Tuning a nanobody against a CXXX repeat peptide modification system protein

The target, a CXXX repeat peptide modification system protein from Bacillota: MDQKVVWELSEEDSNEIQDLFERKIALENLVKIVDLKDSDIYEKLLKDYGKTIREFEDWWKTKSSEYKWEGSNWWVDFTKNQVLTKV

The starting nanobody, numbered sequentially along its chain: QVQLQESGGGLVQAGGSLRLSCAASGRGLRILFMGWFRQAPGTEREFVAAIISPVGIPYYADSVKGRFTISIDKAKNTVYLQMNSLKPEDTAVYYCAALTLELLYWEKDYWGQGTQVTVSS

Folding the sequences together gives this model.
């Protein structure tokens, strides 16, 4: 599959999106393992997940608009701090 | 692979305190969260507490909220569970667990062997 680099992220930006991605994955999995009867923890998890999803999507929206990356589906290579897209 | 080692269990009187530790070892794994579960005889294993490693946000089962505090030392990959105001119903084997990015599932290989906590009345 052909791919190309559209941007070189600063370390700060790469760390920010990596933290959001990891937090998103952690919350998705934590929701699956808590007791459904525990309504207080469920409410907190759903709230924190919703906030995390918004921050994750806002990061992509802001960066793609600001830098006008070509393409339409992007991902990050965290080993190289690069944004890629499919060509 | 991740290896988890729990310590700090024991026998304590009701109203007392214990502090559990769980050290995670393994090469270069990105730990997304660490946590504790417990299981009393004749019951299912139940969630107790977890902490999301990158940001340190804790989550507690309703039954322990306000009495237990989870914390993490990221430099040592070690999670602690401070258990205060212990009750006989807290009696169980406590298991440490970790979720890593490389293996997005809960398997027994990412659980400690357990440490017994016994709270006498």
């Amino acid at each position: 599959m052909d791919q190309k680099v559209v941007w070189e992220l600063s370390e700060e930006d790469s760390n920010e999106i990596q933290d959001l991605f990891e937090r998103k994955i952690a919350l998705e999995n934590l929701v699956k393992i808590v007791d459904l009867k525990d309504s207080d923890i469920y409410e907190k998890l759903l709230k924190d997940y919703g906030k995390t999803i918004r921050e994750f999507e806002d990061w992509w929206k802001t960066k793609s608009s600001e830098y006008k990356w070509e393409g339409s589906n992007w991902w990050v290579d965290f080993t190289k701090n690069q944004v890629l897209t499919k060509v | 692979q991740v290896q988890l080692q729990e310590s700090g269990g024991g026998l304590v009187q009701a109203g007392g305190s214990l502090r559990l530790s769980c050290a995670a070892s393994g090469r270069g794994l990105r730990i997304l969260f660490m946590g504790w579960f417990r299981q009393a005889p004749g019951t299912e294993r139940e969630f107790v507490a977890a902490i999301i490693s990158p940001v340190g946000i804790p989550y507690y089962a309703d039954s322990v909220k306000g009495r237990f505090t989870i914390s993490i030392d990221k430099a040592k990959n070690t999670v602690y569970l401070q258990m205060n105001s212990l009750k006989p119903e807290d009696t169980a084997v406590y298991y440490c667990a970790a979720l890593t990015l490389e293996l997005l599932y809960w398997e027994k290989d990412y659980w400690g062997q357990g440490t017994q906590v016994t709270v006498s009345s």

Plausible as they may seem, all structures and binding effects here are computed predictions, not measurements.

1. What happens when the nanobody takes I52V in CDR2 and L104S in CDR3? Result: predicted binding is about the same, so the starting design remains the parent, the best design so far. Ile52 rests against Ala26 and Leu27 of a target helix, which the shorter valine only grazes. Ser104 gives up leucine's contact with target Ile25. Binder Pro54 reaches target Asp19, while binder Phe33 loses target Ile33. The interface appears to tolerate this trimming.

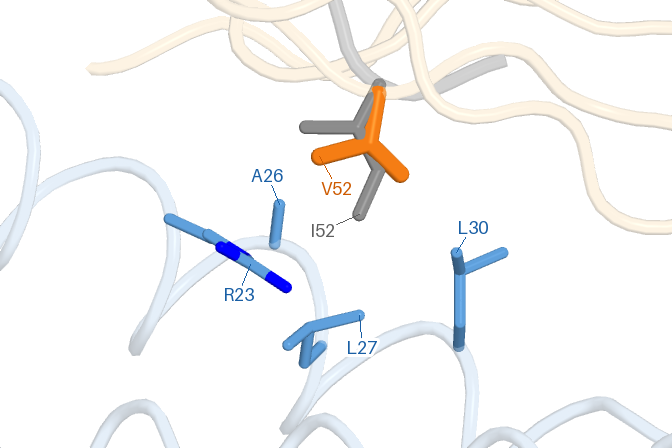
I52V beside target Arg23, Ala26, Leu27 and Leu30, with the old side chain gray, the new one orange and target residues blue. Throughout, dashed lines are the polar contacts of just the one model drawn; the text follows the consensus of the predictions, so the two can differ.

2. How does a mutant with L29F in CDR1 and V55S and I57T in CDR2 fare? Result: the modelled interaction is essentially unchanged, and the parent stays. Binder position 29 has no lasting contact with either side chain. Position 55 only brushes target Arg23, and position 57 target Lys44 and Asp48, before and after. Such peripheral sites probably have little hydrophobic contact to lose by turning polar.

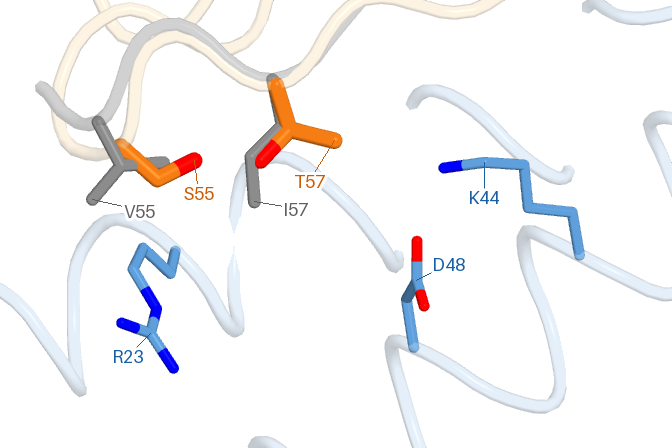
I57T and V55S with target Arg23, Lys44 and Asp48.

3. What if R30N in CDR1 joins I52V and I57K? Result: the mutant is far less likely to bind, by the model, and cannot be placed reliably on the target. In the parent, binder Arg30 forms a salt bridge with target Glu22, which neutral asparagine cannot reproduce. Lys57 also puts a positive charge where isoleucine skims target Lys44 and Asp48. Since I52V is tolerated in mutant 1, the charge changes are the likelier causes.

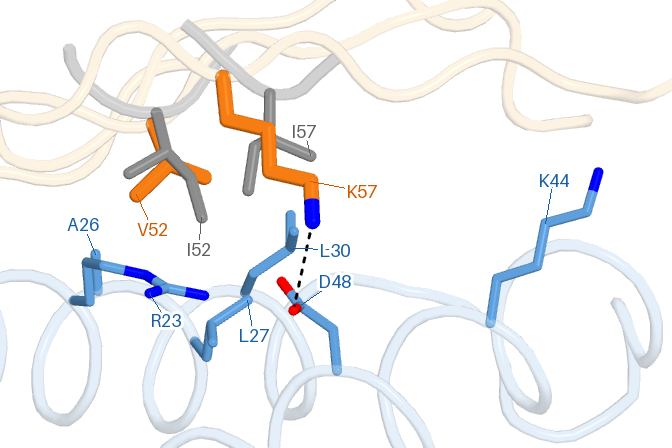
I52V and I57K with target Arg23, Ala26, Leu27, Leu30, Lys44 and Asp48.

4. What comes of L32N, Y59W and L99F, one substitution in each CDR? Result: predicted binding is much weaker, with no dependable placement. The parent's Tyr59 lies among target Leu27, Leu30, Ile41, Lys44 and Leu45 and hydrogen-bonds to Asp48. Tryptophan is bulkier and lacks the hydroxyl. Asn32 makes polar a side chain that covers target Glu22 and Ile25, and Phe99 adds bulk beside target Asn29. Any of these could be responsible.

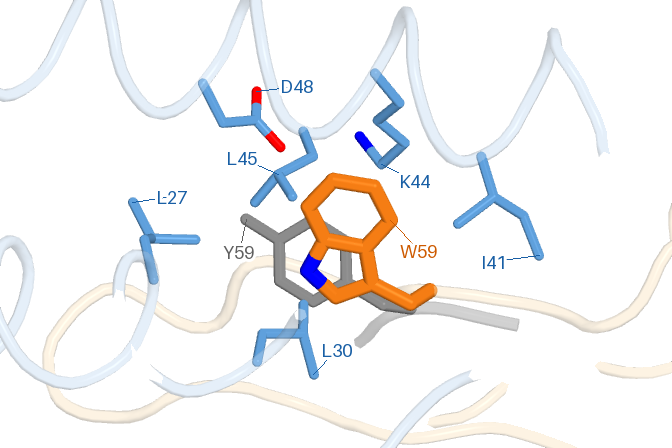
Y59W with target Leu27, Leu30, Ile41, Lys44, Leu45 and Asp48.

5. How do L32I and F33Y in CDR1 act together with L101V in CDR3? Result: the mutant is level with the parent by the score and is not kept. Ile32 retains target Glu22 and Ile25 and adds Ala26. Tyr33 keeps target Ala26 and Leu30 and trades Ile33 for a hydrogen bond to Asn29, which its hydroxyl makes possible. Position 101 remains marginal. Gains and losses may simply cancel.

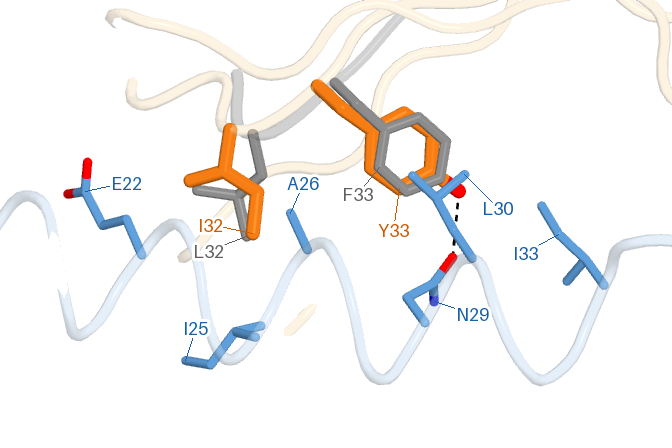
F33Y and L32I with target Glu22, Ile25, Ala26, Asn29, Leu30 and Ile33.

6. What about larger rings in CDR1, L32F and F33W, alongside W106T in CDR3? Result: predicted binding hardly moves, and the parent stands. Phe32 adds target Ala26 to leucine's contacts. Trp33 preserves those of phenylalanine and hydrogen-bonds to target Asn29, while position 106 stays clear of the target. However, binder Phe47 and Tyr59 lose target Leu30. There seems to be room for bulk here, but no net reward.

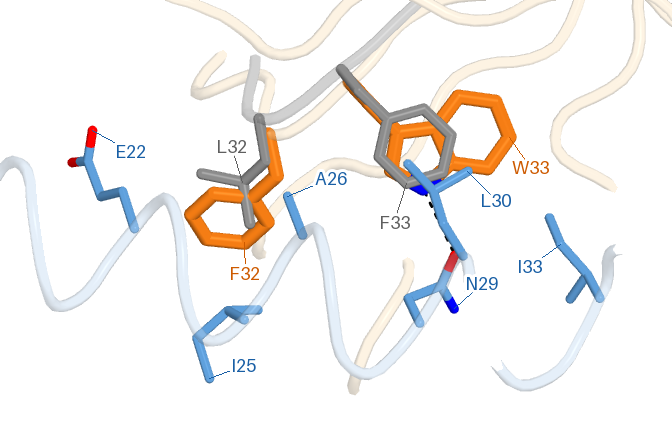
F33W and L32F with target Glu22, Ile25, Ala26, Asn29, Leu30 and Ile33.

7. What do I52R and P58A do in CDR2? Result: the mutant is predicted to bind far worse. Arg52 still reaches target Ala26 and Leu27, but brings its positive charge close to target Arg23. Binder Ala50 loses target Leu30, and Tyr59 loses its side-chain packing with target Asp48. Position 58 only skims target Lys44 either way. Charge repulsion is a reasonable inference, though losing proline's rigidity could contribute.

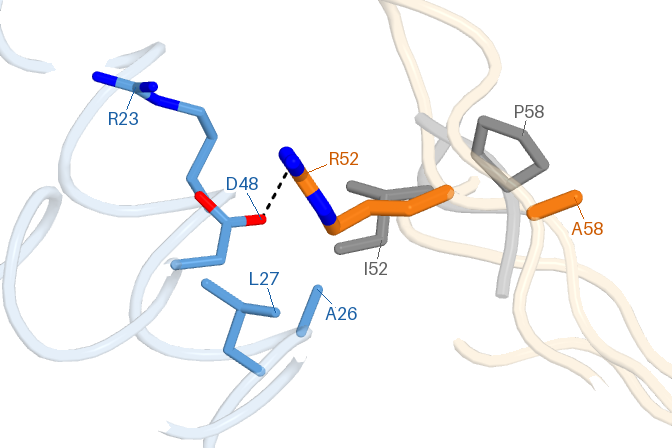
I52R and P58A with target Arg23, Ala26, Leu27 and Asp48.

8. How does CDR3 respond to L99I and L104F? Result: the modelled interaction gets weaker. Ile99 touches target Asn29 as leucine does, and Phe104 loses target Ile25. Yet Ser104 loses that contact in mutant 1 without an overall penalty, so the contacts do not explain the drop.

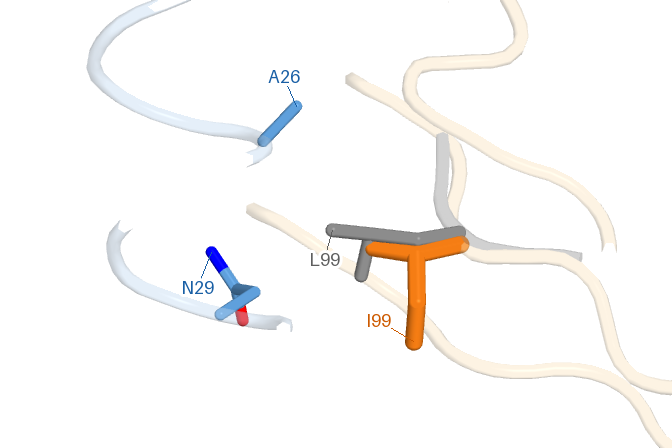
L99I with target Ala26 and Asn29.

9. What follows from A50Y and I52G in CDR2, with L99M in CDR3? Result: this mutant is far inferior by the score, and no trustworthy complex emerges. The parent's small Ala50 sits against target Leu30, where a tyrosine ring may not fit. Glycine removes the side chain that meets target Ala26 and Leu27 and may loosen the loop. Met99 also alters the residue facing target Asn29, so the causes cannot be separated.

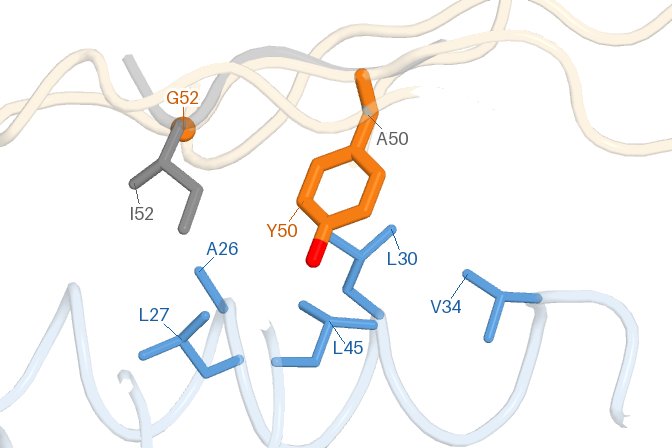
A50Y and I52G overlaid on the parent's pose, with target Ala26, Leu27, Leu30, Val34 and Leu45.

10. What is the effect of combining V55S, L104S and W106R? Result: predicted binding is stronger, and all three substitutions pass into the new parent. Ser55 grazes target Arg23 as valine does, Ser104 drops target Ile25, and position 106 has no stable contact before or after. Nearby, binder Ile52 gains target Leu30 as Phe47 and Ala50 lose it, and Phe47 takes over target Ile33 from Phe33. These shifts do not clearly explain the gain. Polar side chains may better suit these peripheral positions, but no substitution is tested alone.

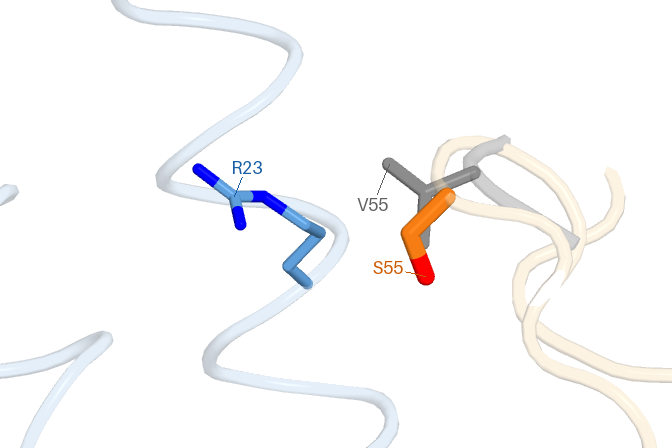
V55S with target Arg23.

11. How does this parent respond to F33D, P58T and L103M? Result: the mutant is less likely to bind, by the model. Asp33 keeps target Ala26 but loses Leu30, and binder Asp62 loses its hydrogen bonds to the backbone of target Ser39 and Asp40. Positions 58 and 103 have little or no contact either way. Since tyrosine and tryptophan are tolerated at 33, a short, charged side chain probably suits this hydrophobic patch poorly.

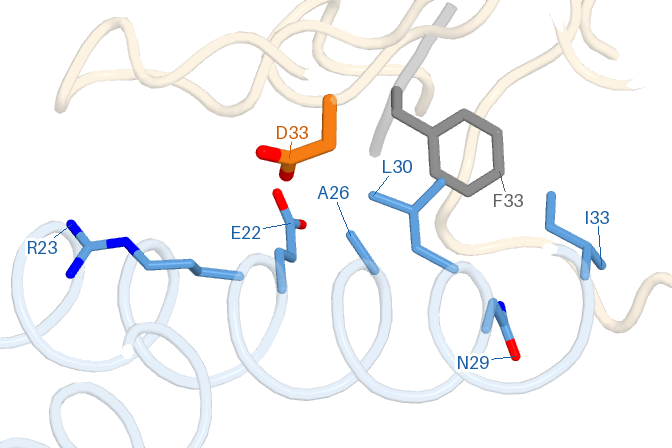
F33D with target Glu22, Arg23, Ala26, Asn29, Leu30 and Ile33.

12. What if CDR3 takes L99R, Y105F and E107K? Result: predicted binding is weaker. Arg99 adds a hydrogen bond to target Asn29 and reaches Ile33. Phe105, lacking tyrosine's hydroxyl, loses target Phe78. Lys107 still touches target Asn29 but gives up glutamate's hydrogen bond to it and the contact with Ile25. The lost Phe78 contact or the added positive charge may outweigh what arginine gains.

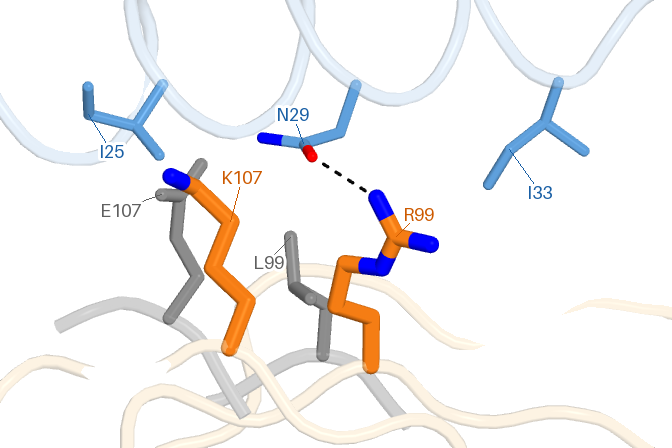
L99R and E107K with target Ile25, Asn29 and Ile33.

13. What do the more hydrophobic S55A, P58I and L101F bring? Result: the mutant is predicted to bind worse. Ala55 settles against target Arg23, Ile58 still only brushes Lys44, and Phe101 extends leucine's contact with Phe21 to Glu22 and Ile25. Meanwhile binder Phe47, Ile52 and Tyr59 lose packing with target Ile33, Leu30 and Asp48, respectively, though Phe33 and Ala50 pick up the first two. The cause is unclear, but extra contacts evidently need not improve a prediction.

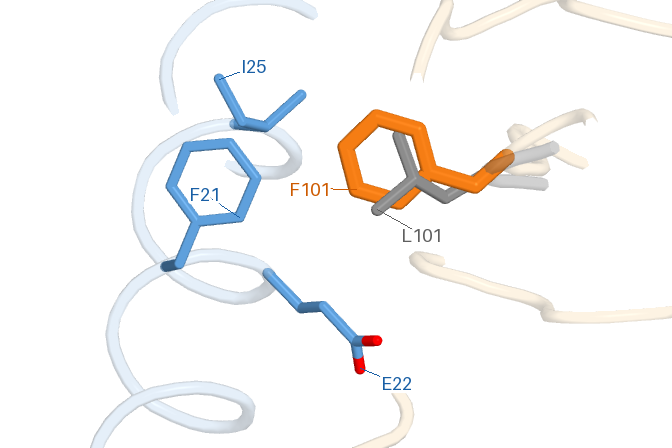
L101F with target Phe21, Glu22 and Ile25.

14. What happens with L32R and Y59M? Result: the modelled interaction gets much weaker, leaving no convincing placement. Arginine puts a charge where Leu32 covers target Glu22, Ile25 and Ala26. Methionine lacks both the ring that fills Tyr59's site and the hydroxyl that can bond to target Asp48. As in mutant 4, positions 32 and 59 change together, so either or both may be sensitive.

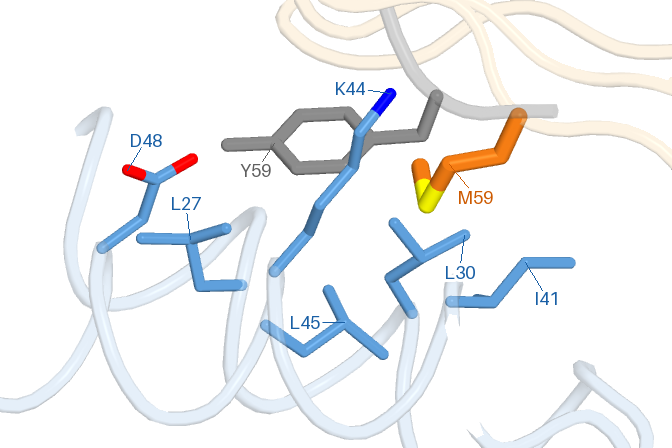
Y59M with target Leu27, Leu30, Ile41, Lys44, Leu45 and Asp48.

15. How does the pair P58R and L99K compare? Result: predicted binding holds roughly steady, and the parent is retained. Arg58, like proline, only skims target Lys44. Lys99 keeps leucine's contact with target Asn29 and adds a hydrogen bond, while binder Glu107 loses target Ile25. Position 99 can apparently carry a positive charge, which makes that charge alone an unlikely explanation for mutant 12.

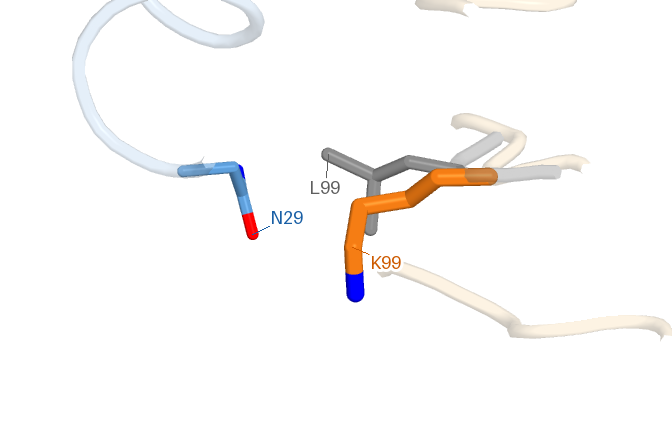
L99K with target Asn29.

16. What do the neighbouring CDR2 substitutions I52V and S53A do? Result: the mutant is superior by the score and becomes the parent. Val52 keeps target Ala26 but releases Leu27 and Leu30, and position 53 has no persistent contact either way. Binder Pro54 now meets target Glu22, Ser55 lies against Arg23, and Phe33 regains Ile33. The loop may sit more snugly along the helix. Because I52V brings no net gain in mutant 1, the benefit may depend on Ala53 or the changed background.

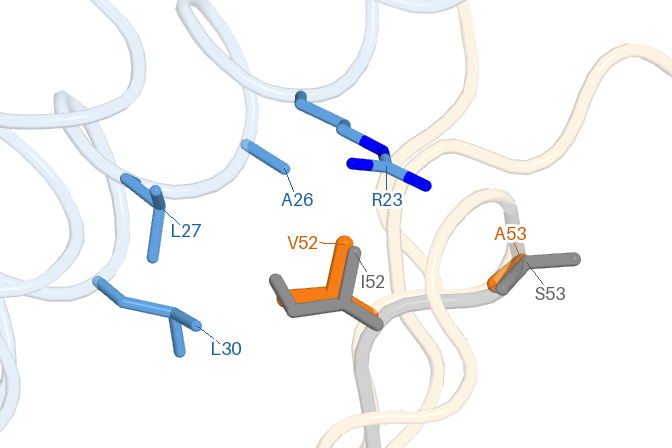
I52V and S53A with target Arg23, Ala26, Leu27 and Leu30.

17. What comes of I57T with E107S? Result: the mutant is about as likely to bind, by the model, and is not adopted. Thr57 grazes target Lys44 and Asp48 as isoleucine does. The shorter Ser107 loses glutamate's hydrogen bond to target Asn29, and binder Pro58 loses a backbone hydrogen bond to target Lys44. Neither bond appears essential.

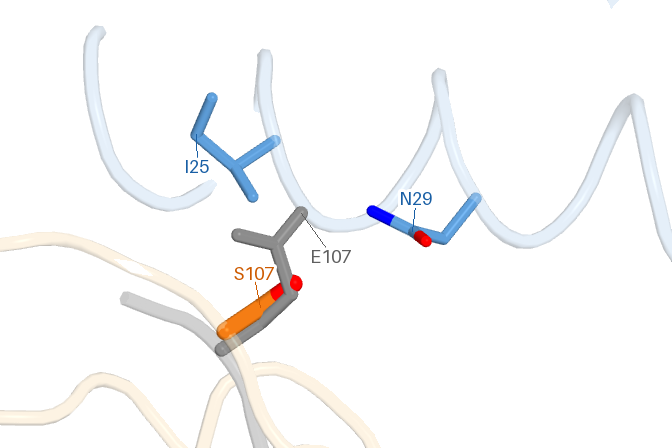
E107S with target Ile25 and Asn29.

The best design is mutant 16, which carries I52V, S53A, V55S, L104S and W106R. It is predicted to bind better than the starting nanobody, with moderate confidence in the modelled interface.

Its sequence: QVQLQESGGGLVQAGGSLRLSCAASGRGLRILFMGWFRQAPGTEREFVAAIVAPSGIPYYADSVKGRFTISIDKAKNTVYLQMNSLKPEDTAVYYCAALTLELSYREKDYWGQGTQVTVSS

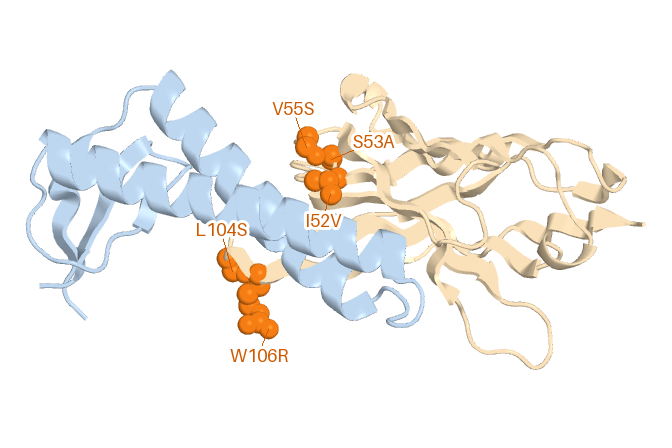
The whole final complex, with the target pale blue, the binder pale orange and side chains that differ from the start as orange spheres.

What does this target want from a binder? The predictions favor hydrophobic cover for its helical face from Ile25 to Ile33: a nonpolar residue at binder position 32, an aromatic at 33, small Ala50 and a modest aliphatic at 52, supported by framework Phe37 and Phe47. They favor keeping binder Tyr59 between the target helices and bonded to Asp48, Arg30 paired with target Glu22, and Tyr105 against target Phe78, although none is tested alone. Framework Asp62, never substituted, bonds to the target backbone from Ser39 to Ile41.

Polar residues are accommodated at binder positions 55, 57, 104 and 106, while extra hydrogen bonds to target Asn29 bring no evident gain. The predictions argue against arginine at 52 near target Arg23, aspartate at 33, polar residues at 32, bulk at 50 and replacing Tyr59 or Arg30, with the caution that each verdict comes from substitutions made in combination.